The target is nucleoside diphosphate kinase from Desulforapulum autotrophicum.

Target sequence: MERTLSIIKPDGVKKNLIGEVVKRFQDQGIHIAALKMMQLTQKQAQGFYAVHRERPFFNSLTEFMTSGPIVVMVLEGDDVIAKNRKLMGATNFKEAEEGTIRRDFATDIEKNVVHGSDAPETAAFEIGYFFNDMEIVG

Starting nanobody, numbered sequentially along the chain: QVQLVETGGGLVQPGGSLKLSCAASGSDISFYVMGWYRQAPGKQRELVATMLYSGKTTSEDSVKGRFTISRDNAKNTVYLQMNSLKPEDTAVYYCNAVTEESTLYDYWGQGTQVTVSS

In silico complex, binder last:
């Protein structure tokens, strides 16, 4: 059974979208195997995005991701990486398909409500970054 | 994970044109900032052109006005149109995909050779 990491970003939490996002996952038959709310430190956000350290968006992204609490989840299901990303919509919310999370709720390209792993290897890294095995209850 | 394959390189005379293609598979290019880089023998890889999430493009000064990045989302493909080619444009050209959602790797193609000579 495939797994992916989902994050409701600080803007999604501030907009009271936790329930909405969880409902959309469950409506699609996606199982939530772990879920917690946390506040990232700057070091934690920088570690998560370390591959992007030299990118022009790195500083603003890590400042954004530490600007408030987030909800991190392990999602589980067949083709769940692709399924989650389809529910999220394109990174540019103006190009995201109707009915996707980003089309419905995002207000700019960086503050785009949700994160989802883009591939199996990154999903494995991201899940291990936030959860130990005991926290993934299945 | 996204895989990138460049095609369209070759030998061309100075002043000529080429169009490079970067076909993506495994993920939708709409999730990525797409870019073209090049590496000449003995030099470091350098950015040539970028397409941002907004659709806005940027290009390095040395190629500005001559090279244009574009995309076709339906074909999941990014292009580099290269006009008025000069011998100094000779390099291996690489396609690149970047997103904050790719937390382990940037994604690179294997490259395509462009040679500009008489």
């Amino acid at each position: 059974m495939e797994r992916t990491l989902s994050i409701i970003k600080p803007d999604g939490v501030k907009k009271n979208l936790i329930g909405e996002v969880v409902k959309r996952f469950q409506d699609q038959g996606i199982h939530i195997a772990a879920l917690k709310m946390m506040q990232l430190t700057q070091k934690q956000a920088q570690g998560f995005y370390a591959v992007h350290r030299e990118r022009p968006f790195f500083n603003s992204l890590t400042e954004f991701m530490t600007s408030g609490p987030i909800v991190v989840m392990v999602l589980e299901g067949d083709d769940v990486i692709a399924k989650n990303r389809k529910l999220m919509g394109a990174t540019n919310f103006k190009e995201a398909e109707e009915g996707t999370i980003r089309r419905d709720f995002a207000t700019d390209i960086e503050k785009n409500v949700v994160h989802g792993s883009d591939a199996p290897e990154t999903a494995a890294f991201e899940i291990g970054y936030f959860f130990n095995d005991m926290e993934i209850v299945g | 994970q996204v895989q990138l394959v460049e095609t369209g390189g070759g030998l061309v005379q100075p002043g000529g044109s080429l169009k490079l293609s970067c076909a993506a598979s495994g993920s939708d290019i709409s999730f990525y900032v797409m870019g073209w880089y090049r590496q000449a023998p003995g030099k470091q890889r350098e950015l040539v052109a970028t397409m941002l999430y907004s659709g806005k493009t940027t290009s390095e000064d040395s190629v500005k006005g001559r090279f244009t990045i574009s995309r076709d989302n339906a074909k999941n493909t990014v292009y580099l149109q290269m006009n008025s080619l000069k011998p100094e444009d000779t390099a291996v050209y690489y396609c690149n995909a970047v997103t904050e959602e790719s937390t382990l790797y940037d994604y690179w193609g294997q490259g395509t050779q462009v040679t500009v000579s008489s």

All structures and binding outcomes described here are computed predictions, not measurements.

The first step mutates the binder's glutamate 101, in CDR3, to tyrosine, and predicted affinity falls sharply. The glutamate forms salt bridges with the target's Arg85 and Arg102 and rests against His115, whereas the tyrosine variant has no reliable bound structure. A neutral ring probably cannot replace a carboxylate between arginines. The starting design remains the running best.

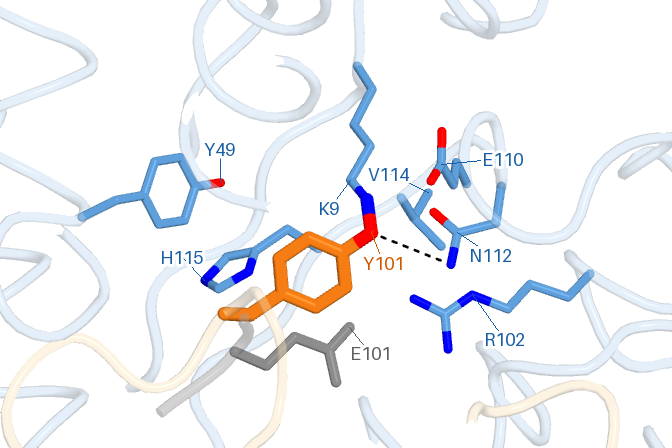
Glutamate 101 to tyrosine near the target's Arg102, Asn112 and His115, with the old side chain gray, the new one orange and target residues blue. Each close-up shows one of several predicted models, with close polar atoms joined by dashes; the text counts only contacts that most of the models share.

Mutating valine 98 to tyrosine, also in CDR3, makes the modelled interaction stronger. Both side chains lie against the target's Arg55 and Phe57, but a ring plausibly covers these flat groups better. The binder's Glu100 also gains a backbone hydrogen bond to the target's His52. Tyr98 joins the running best.

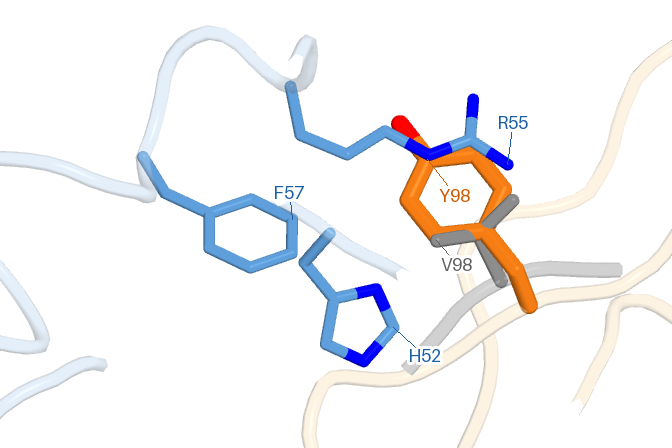
Valine 98 to tyrosine, with the target's His52, Arg55 and Phe57.

With tyrosine 107 mutated to glycine at the end of CDR3, the modelled interface deteriorates severely. The tyrosine both touches and hydrogen-bonds to the target's Asp118, and with glycine no dependable placement of the binder emerges. Lost contact and a looser backbone may both contribute. The tyrosine stays.

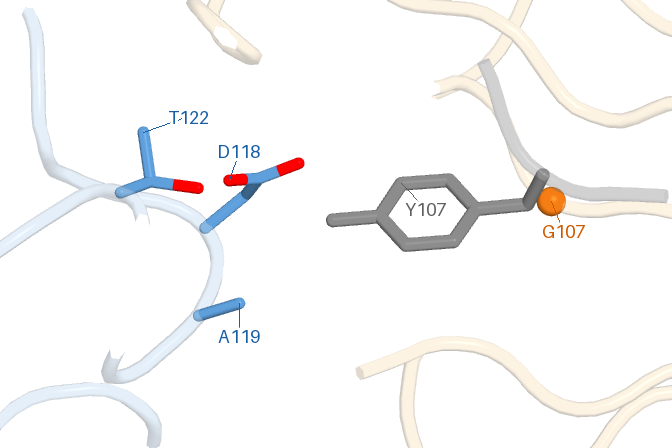
Tyrosine 107 to glycine, with the target's Asp118, Ala119 and Thr122.

The next step, threonine 99 to lysine in CDR3, makes predicted binding much weaker. Thr99 hydrogen-bonds to the target's His52 through the backbone, which lysine could do in principle, yet the modelled complex becomes uncertain. A long, charged side chain may not fit here, and the mutation is dropped.

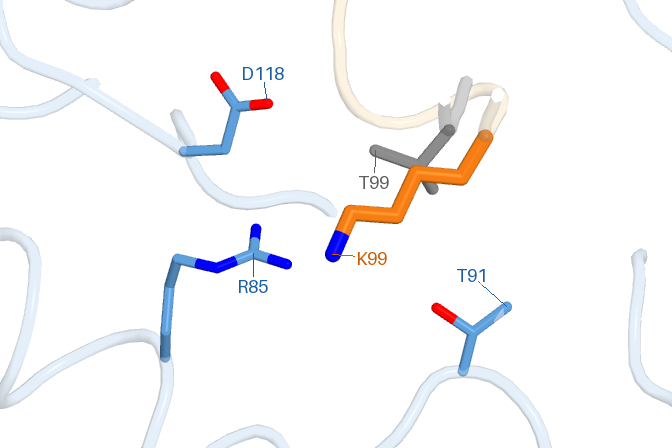
Threonine 99 to lysine, with the target's Arg85, Thr91 and Asp118.

In CDR1, phenylalanine 31 to threonine causes a large decrease in predicted affinity. Phe31 spreads across the target's Arg85, Gly89 and Ala90 and makes a backbone hydrogen bond to Thr91. Threonine keeps only the Ala90 contact, and the binder's Tyr53 loses its backbone hydrogen bond to the target's Asn92. The ring appears to seat the binder on this patch, and it is retained.

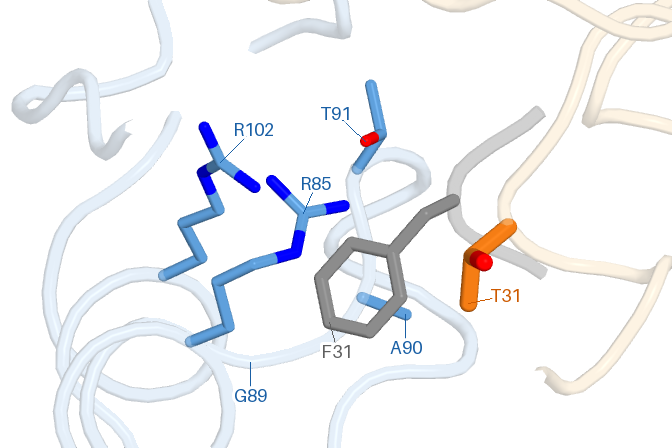
Phenylalanine 31 to threonine, with the target's Arg85, Gly89, Ala90 and Thr91.

Predicted affinity rises when threonine 99 is mutated to serine. The backbone hydrogen bond to the target's His52 persists, and the binder's Glu101 gains a hydrogen bond to the backbone of the target's Gly116. Taken with the lysine result, this suggests a cramped position where removing even a methyl group helps the loop settle. Ser99 is carried forward.

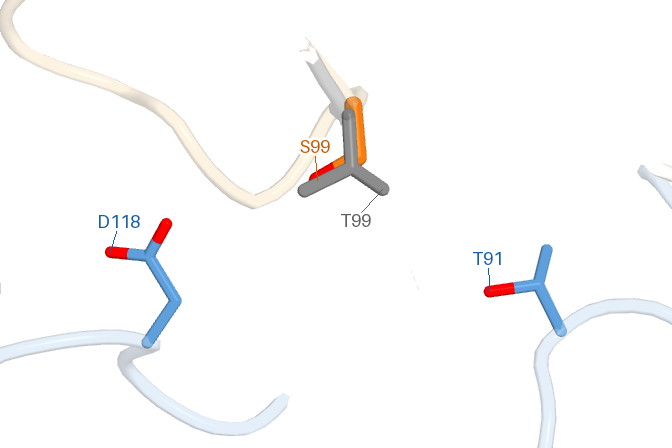
Threonine 99 to serine, with the target's Thr91 and Asp118.

Glutamate 100 to methionine, in CDR3, leaves the modelled interaction far weaker. Methionine preserves the links to the target's His52 and Phe57 but trades Leu61 for Glu110. Although the binder's Tyr98 now touches the target's His52, its Glu101 loses hold of the target's His115 and Gly116. The cost may lie in disturbing that neighbor, and Glu100 is kept.

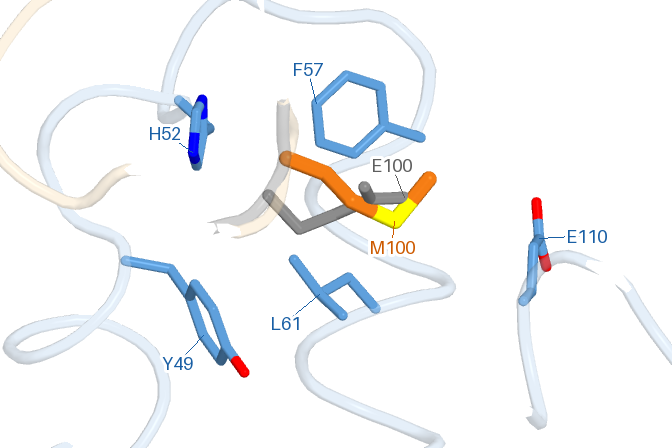
Glutamate 100 to methionine, with the target's His52, Phe57, Leu61 and Glu110.

When tyrosine 32 in CDR1 is mutated to alanine, predicted binding is weaker. The tyrosine hydrogen-bonds to the target's Asp118, while alanine makes no lasting contact. CDR3 shifts too: Glu100 gains a hydrogen bond to the target's Asn112, but Glu101 and Ser102 lose theirs to the target's Gly116 and His52. Tyr32 seems to support the adjacent loop, and it stays.

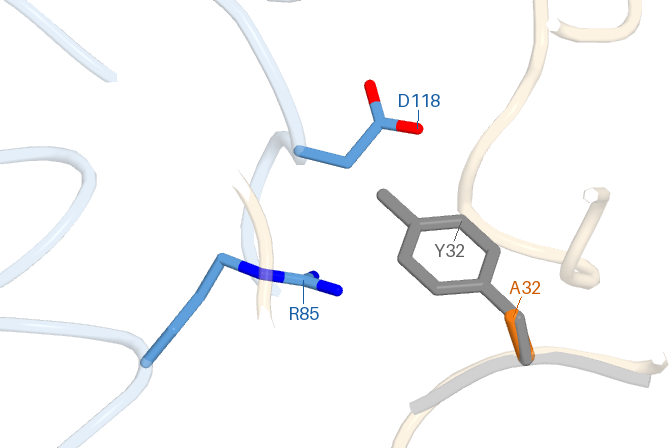
Tyrosine 32 to alanine, with the target's Arg85 and Asp118.

Serine 30 to glutamate, also in CDR1, leaves predicted affinity essentially unchanged. Serine only grazes the target's Ala90 and Thr91. Glutamate settles against Ala90 without finding a charged partner, and the binder's Ser102 loses its hydrogen bond to the target's Asp118. This peripheral position appears tolerant, and the running best is unaltered.

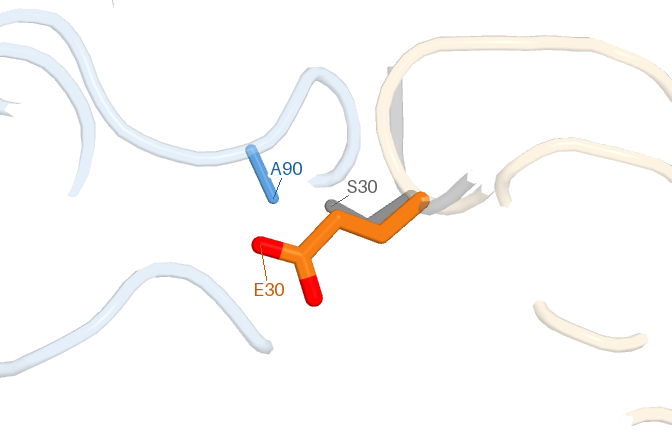
Serine 30 to glutamate, with the target's Ala90.

The modelled interface improves with tyrosine 105 to arginine in CDR3. Tyrosine lies against the target's Glu121 and hydrogen-bonds to it, whereas arginine forms a salt bridge, probably a better match for the exposed carboxylate. The binder's Tyr32 also gains a hydrogen bond to the target's Arg85. Arg105 enters the running best.

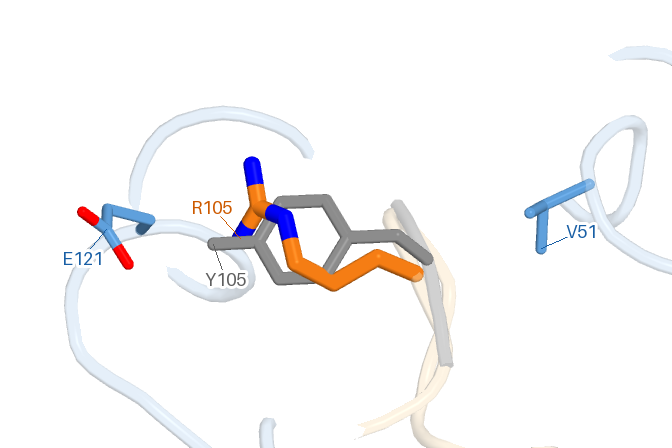
Tyrosine 105 to arginine, with the target's Val51 and Glu121.

The following step returns tyrosine 98 to valine, and predicted affinity decreases. Valine still meets the target's Arg55 but no longer reaches Phe57, and the binder's Tyr32 lets go of the target's Arg85. The ring is thus favored with or without Ser99 and Arg105, and it remains.

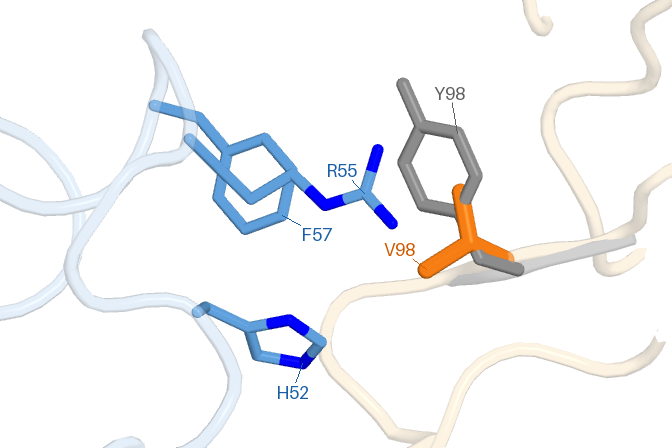
Tyrosine 98 to valine, with the target's His52, Arg55 and Phe57.

Tyrosine 107 to serine makes the modelled interaction weaker. Serine has a hydroxyl but apparently lacks the reach to engage the target's Asp118, and the binder's Tyr32 loses its hydrogen bonds to the target's Arg85 and Asp118. As with glycine, a small residue fails to replace the tyrosine, which is kept.

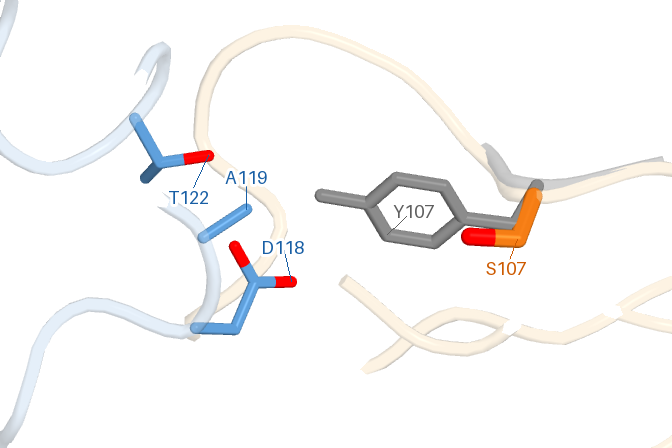
Tyrosine 107 to serine, with the target's Asp118, Ala119 and Thr122.

After serine 102 in CDR3 is mutated to asparagine, predicted affinity falls steeply. Asparagine keeps serine's hydrogen bonds to the target's His52 and Asp118 and presses more closely on Asp118. Elsewhere the binder's Ser27 gains a hydrogen bond to the target's Arg85, but its Gln1, Tyr32 and Glu100 lose contacts with the target's Ala119, Arg85 and His52, respectively. The extra bulk may displace the binder, so the step is not kept.

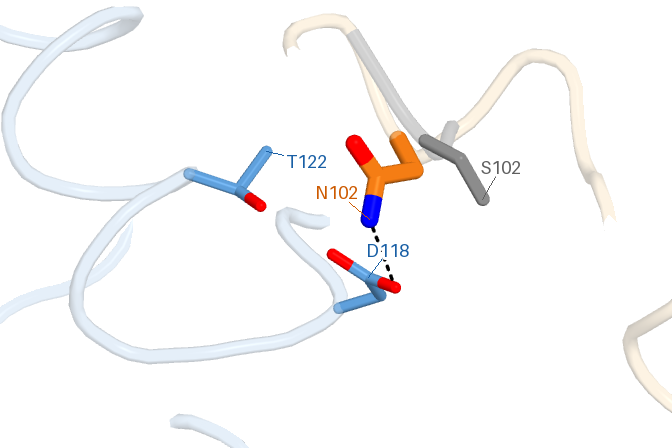
Serine 102 to asparagine, with the target's Asp118 and Thr122.

Mutating aspartate 106 to glycine in CDR3 makes predicted binding far weaker. The salt bridge to the target's Arg55 disappears, and glycine offers no stable contact in return. The binder's Gln1, Tyr32 and Leu104 also lose contacts with the target's Ala119, Arg85 and Thr122. The charge pair likely anchors this side of the loop, and Asp106 is retained.

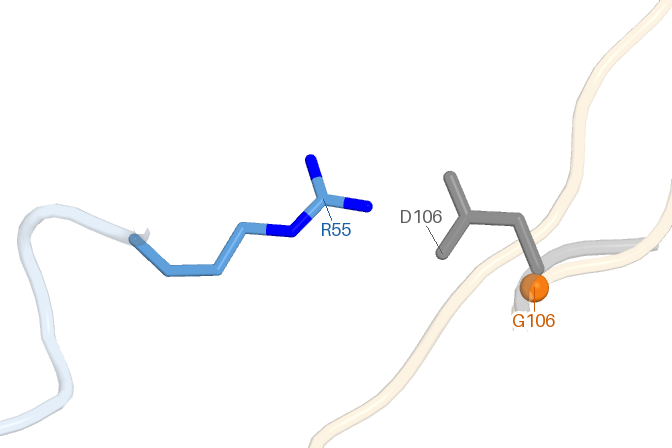
Aspartate 106 to glycine, with the target's Arg55.

With serine 102 to histidine, the modelled interface deteriorates greatly. Histidine keeps the backbone hydrogen bond to the target's His52 and leans on that residue, but gives up the bond to Asp118. The binder's Ser27 again bonds to the target's Arg85. Since asparagine keeps the Asp118 bond and also fares badly, size is the likelier common cause. Ser102 stays.

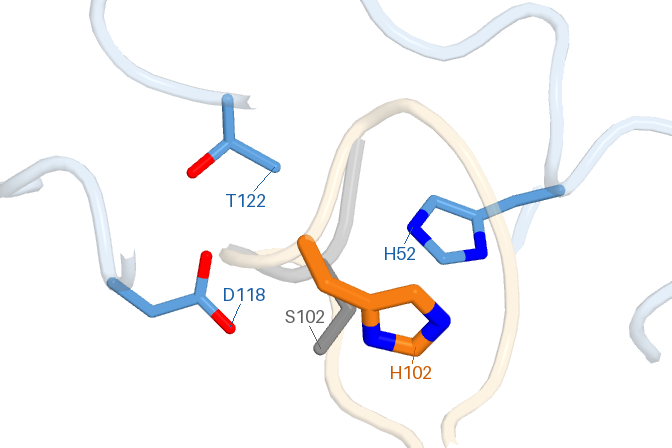
Serine 102 to histidine, with the target's His52, Asp118 and Thr122.

Threonine 103 to lysine, in CDR3, brings a decrease in predicted affinity. Threonine nestles against the target's Phe48, Tyr49 and Phe125 and hydrogen-bonds to Glu126. Lysine keeps the aromatic contacts, reaches Thr122 and forms a salt bridge with Glu126. However, the binder's Tyr32, Ser102 and Leu104 lose contacts with the target's Arg85, Asp118 and Thr122. Fitting the longer chain seems to cost more than the charge pair returns, and it is discarded.

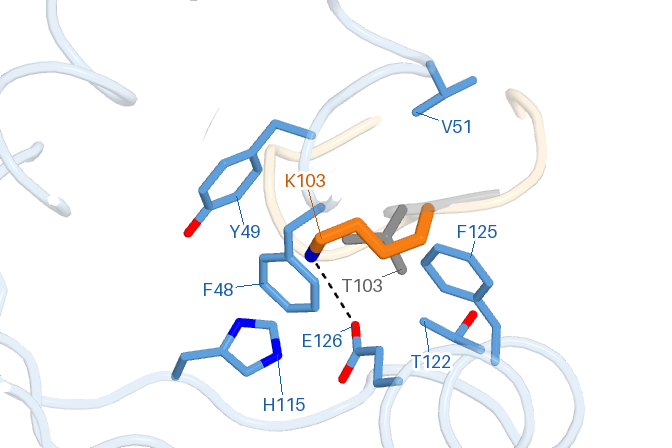
Threonine 103 to lysine, with the target's Phe48, Tyr49, Phe125 and Glu126.

In CDR2, tyrosine 53 to alanine makes the modelled interaction weaker. Alanine still touches the target's Thr91 but loses the contact with Ile109 and the backbone hydrogen bond to Asn92. The binder's Gln1 and Tyr32 also release the target's Ala119 and Arg85. A broad side chain appears necessary to span this patch, so Tyr53 remains.

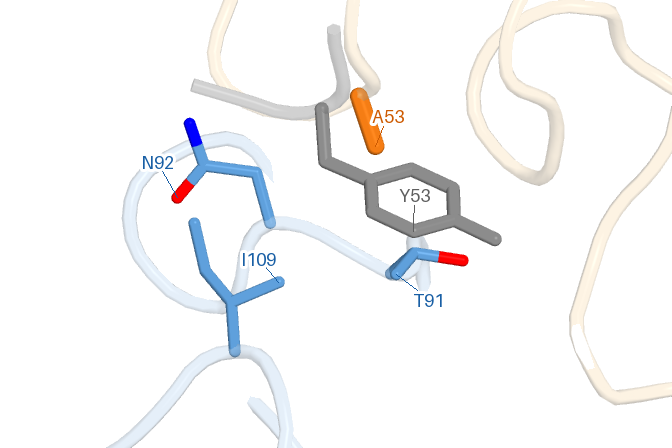
Tyrosine 53 to alanine, with the target's Thr91, Asn92 and Ile109.

Predicted affinity falls a long way when threonine 103 is mutated to glycine. Threonine's close fit against the target's aromatic residues and its hydrogen bond to Glu126 give way to glancing contacts. The binder's Ser102 loses its bond to the target's Asp118, while Ser27 gains one to the target's Arg85. Glycine probably leaves empty a pocket that lysine overfills, and Thr103 is kept.

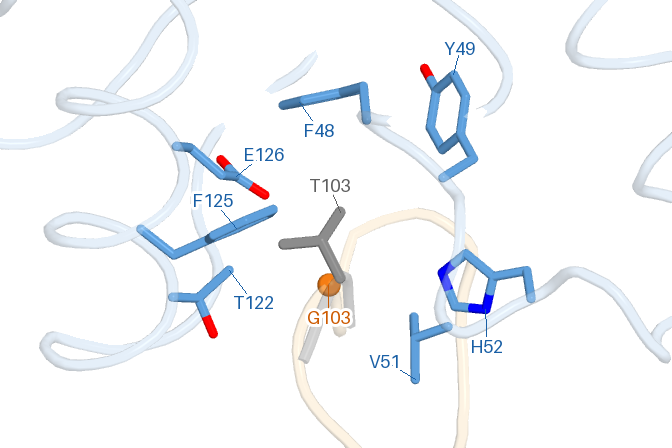
Threonine 103 to glycine, with the target's Phe48, Tyr49, Phe125 and Glu126.

The best design overall combines valine 98 to tyrosine, threonine 99 to serine and tyrosine 105 to arginine. Its predicted binding is much stronger than that of the starting nanobody, and its interface is modelled with confidence.

Final sequence: QVQLVETGGGLVQPGGSLKLSCAASGSDISFYVMGWYRQAPGKQRELVATMLYSGKTTSEDSVKGRFTISRDNAKNTVYLQMNSLKPEDTAVYYCNAYSEESTLRDYWGQGTQVTVSS

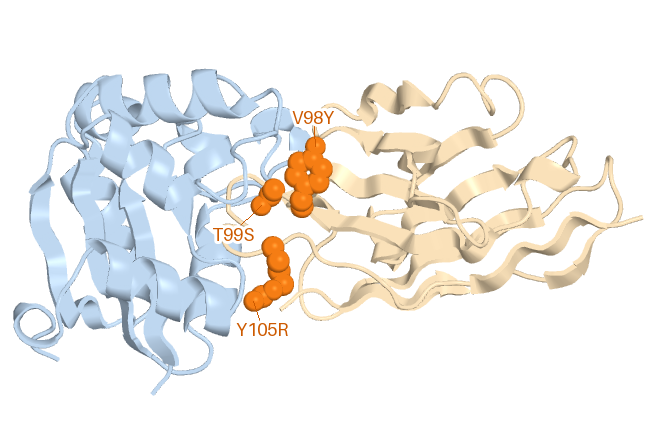
The final complex, with the target pale blue, the binder pale orange and the side chains that differ from the start as orange spheres.

Against this target, the predictions favor a CDR3 with well-placed charges: binder Glu101 for the target's Arg85 and Arg102, binder Asp106 for the target's Arg55, and binder Arg105 for the target's Glu121. They also favor aromatic side chains, with the binder's Tyr98 on the target's Arg55 and Phe57, Phe31 and Tyr53 on the target's loop from Gly89 to Asn92, and Tyr32 and Tyr107 hydrogen-bonded to the target's Asp118.

Within CDR3, the models prefer small serines at 99 and 102, glutamate over methionine at 100, and a compact threonine at 103 for the target's aromatic pocket and Glu126. Binder position 30 appears to matter little. The changes to avoid are shrinking the aromatic residues, removing the acidic ones, putting glycine at contact positions, and enlarging 99, 102 or 103, where even an added contact can come with weaker predicted binding.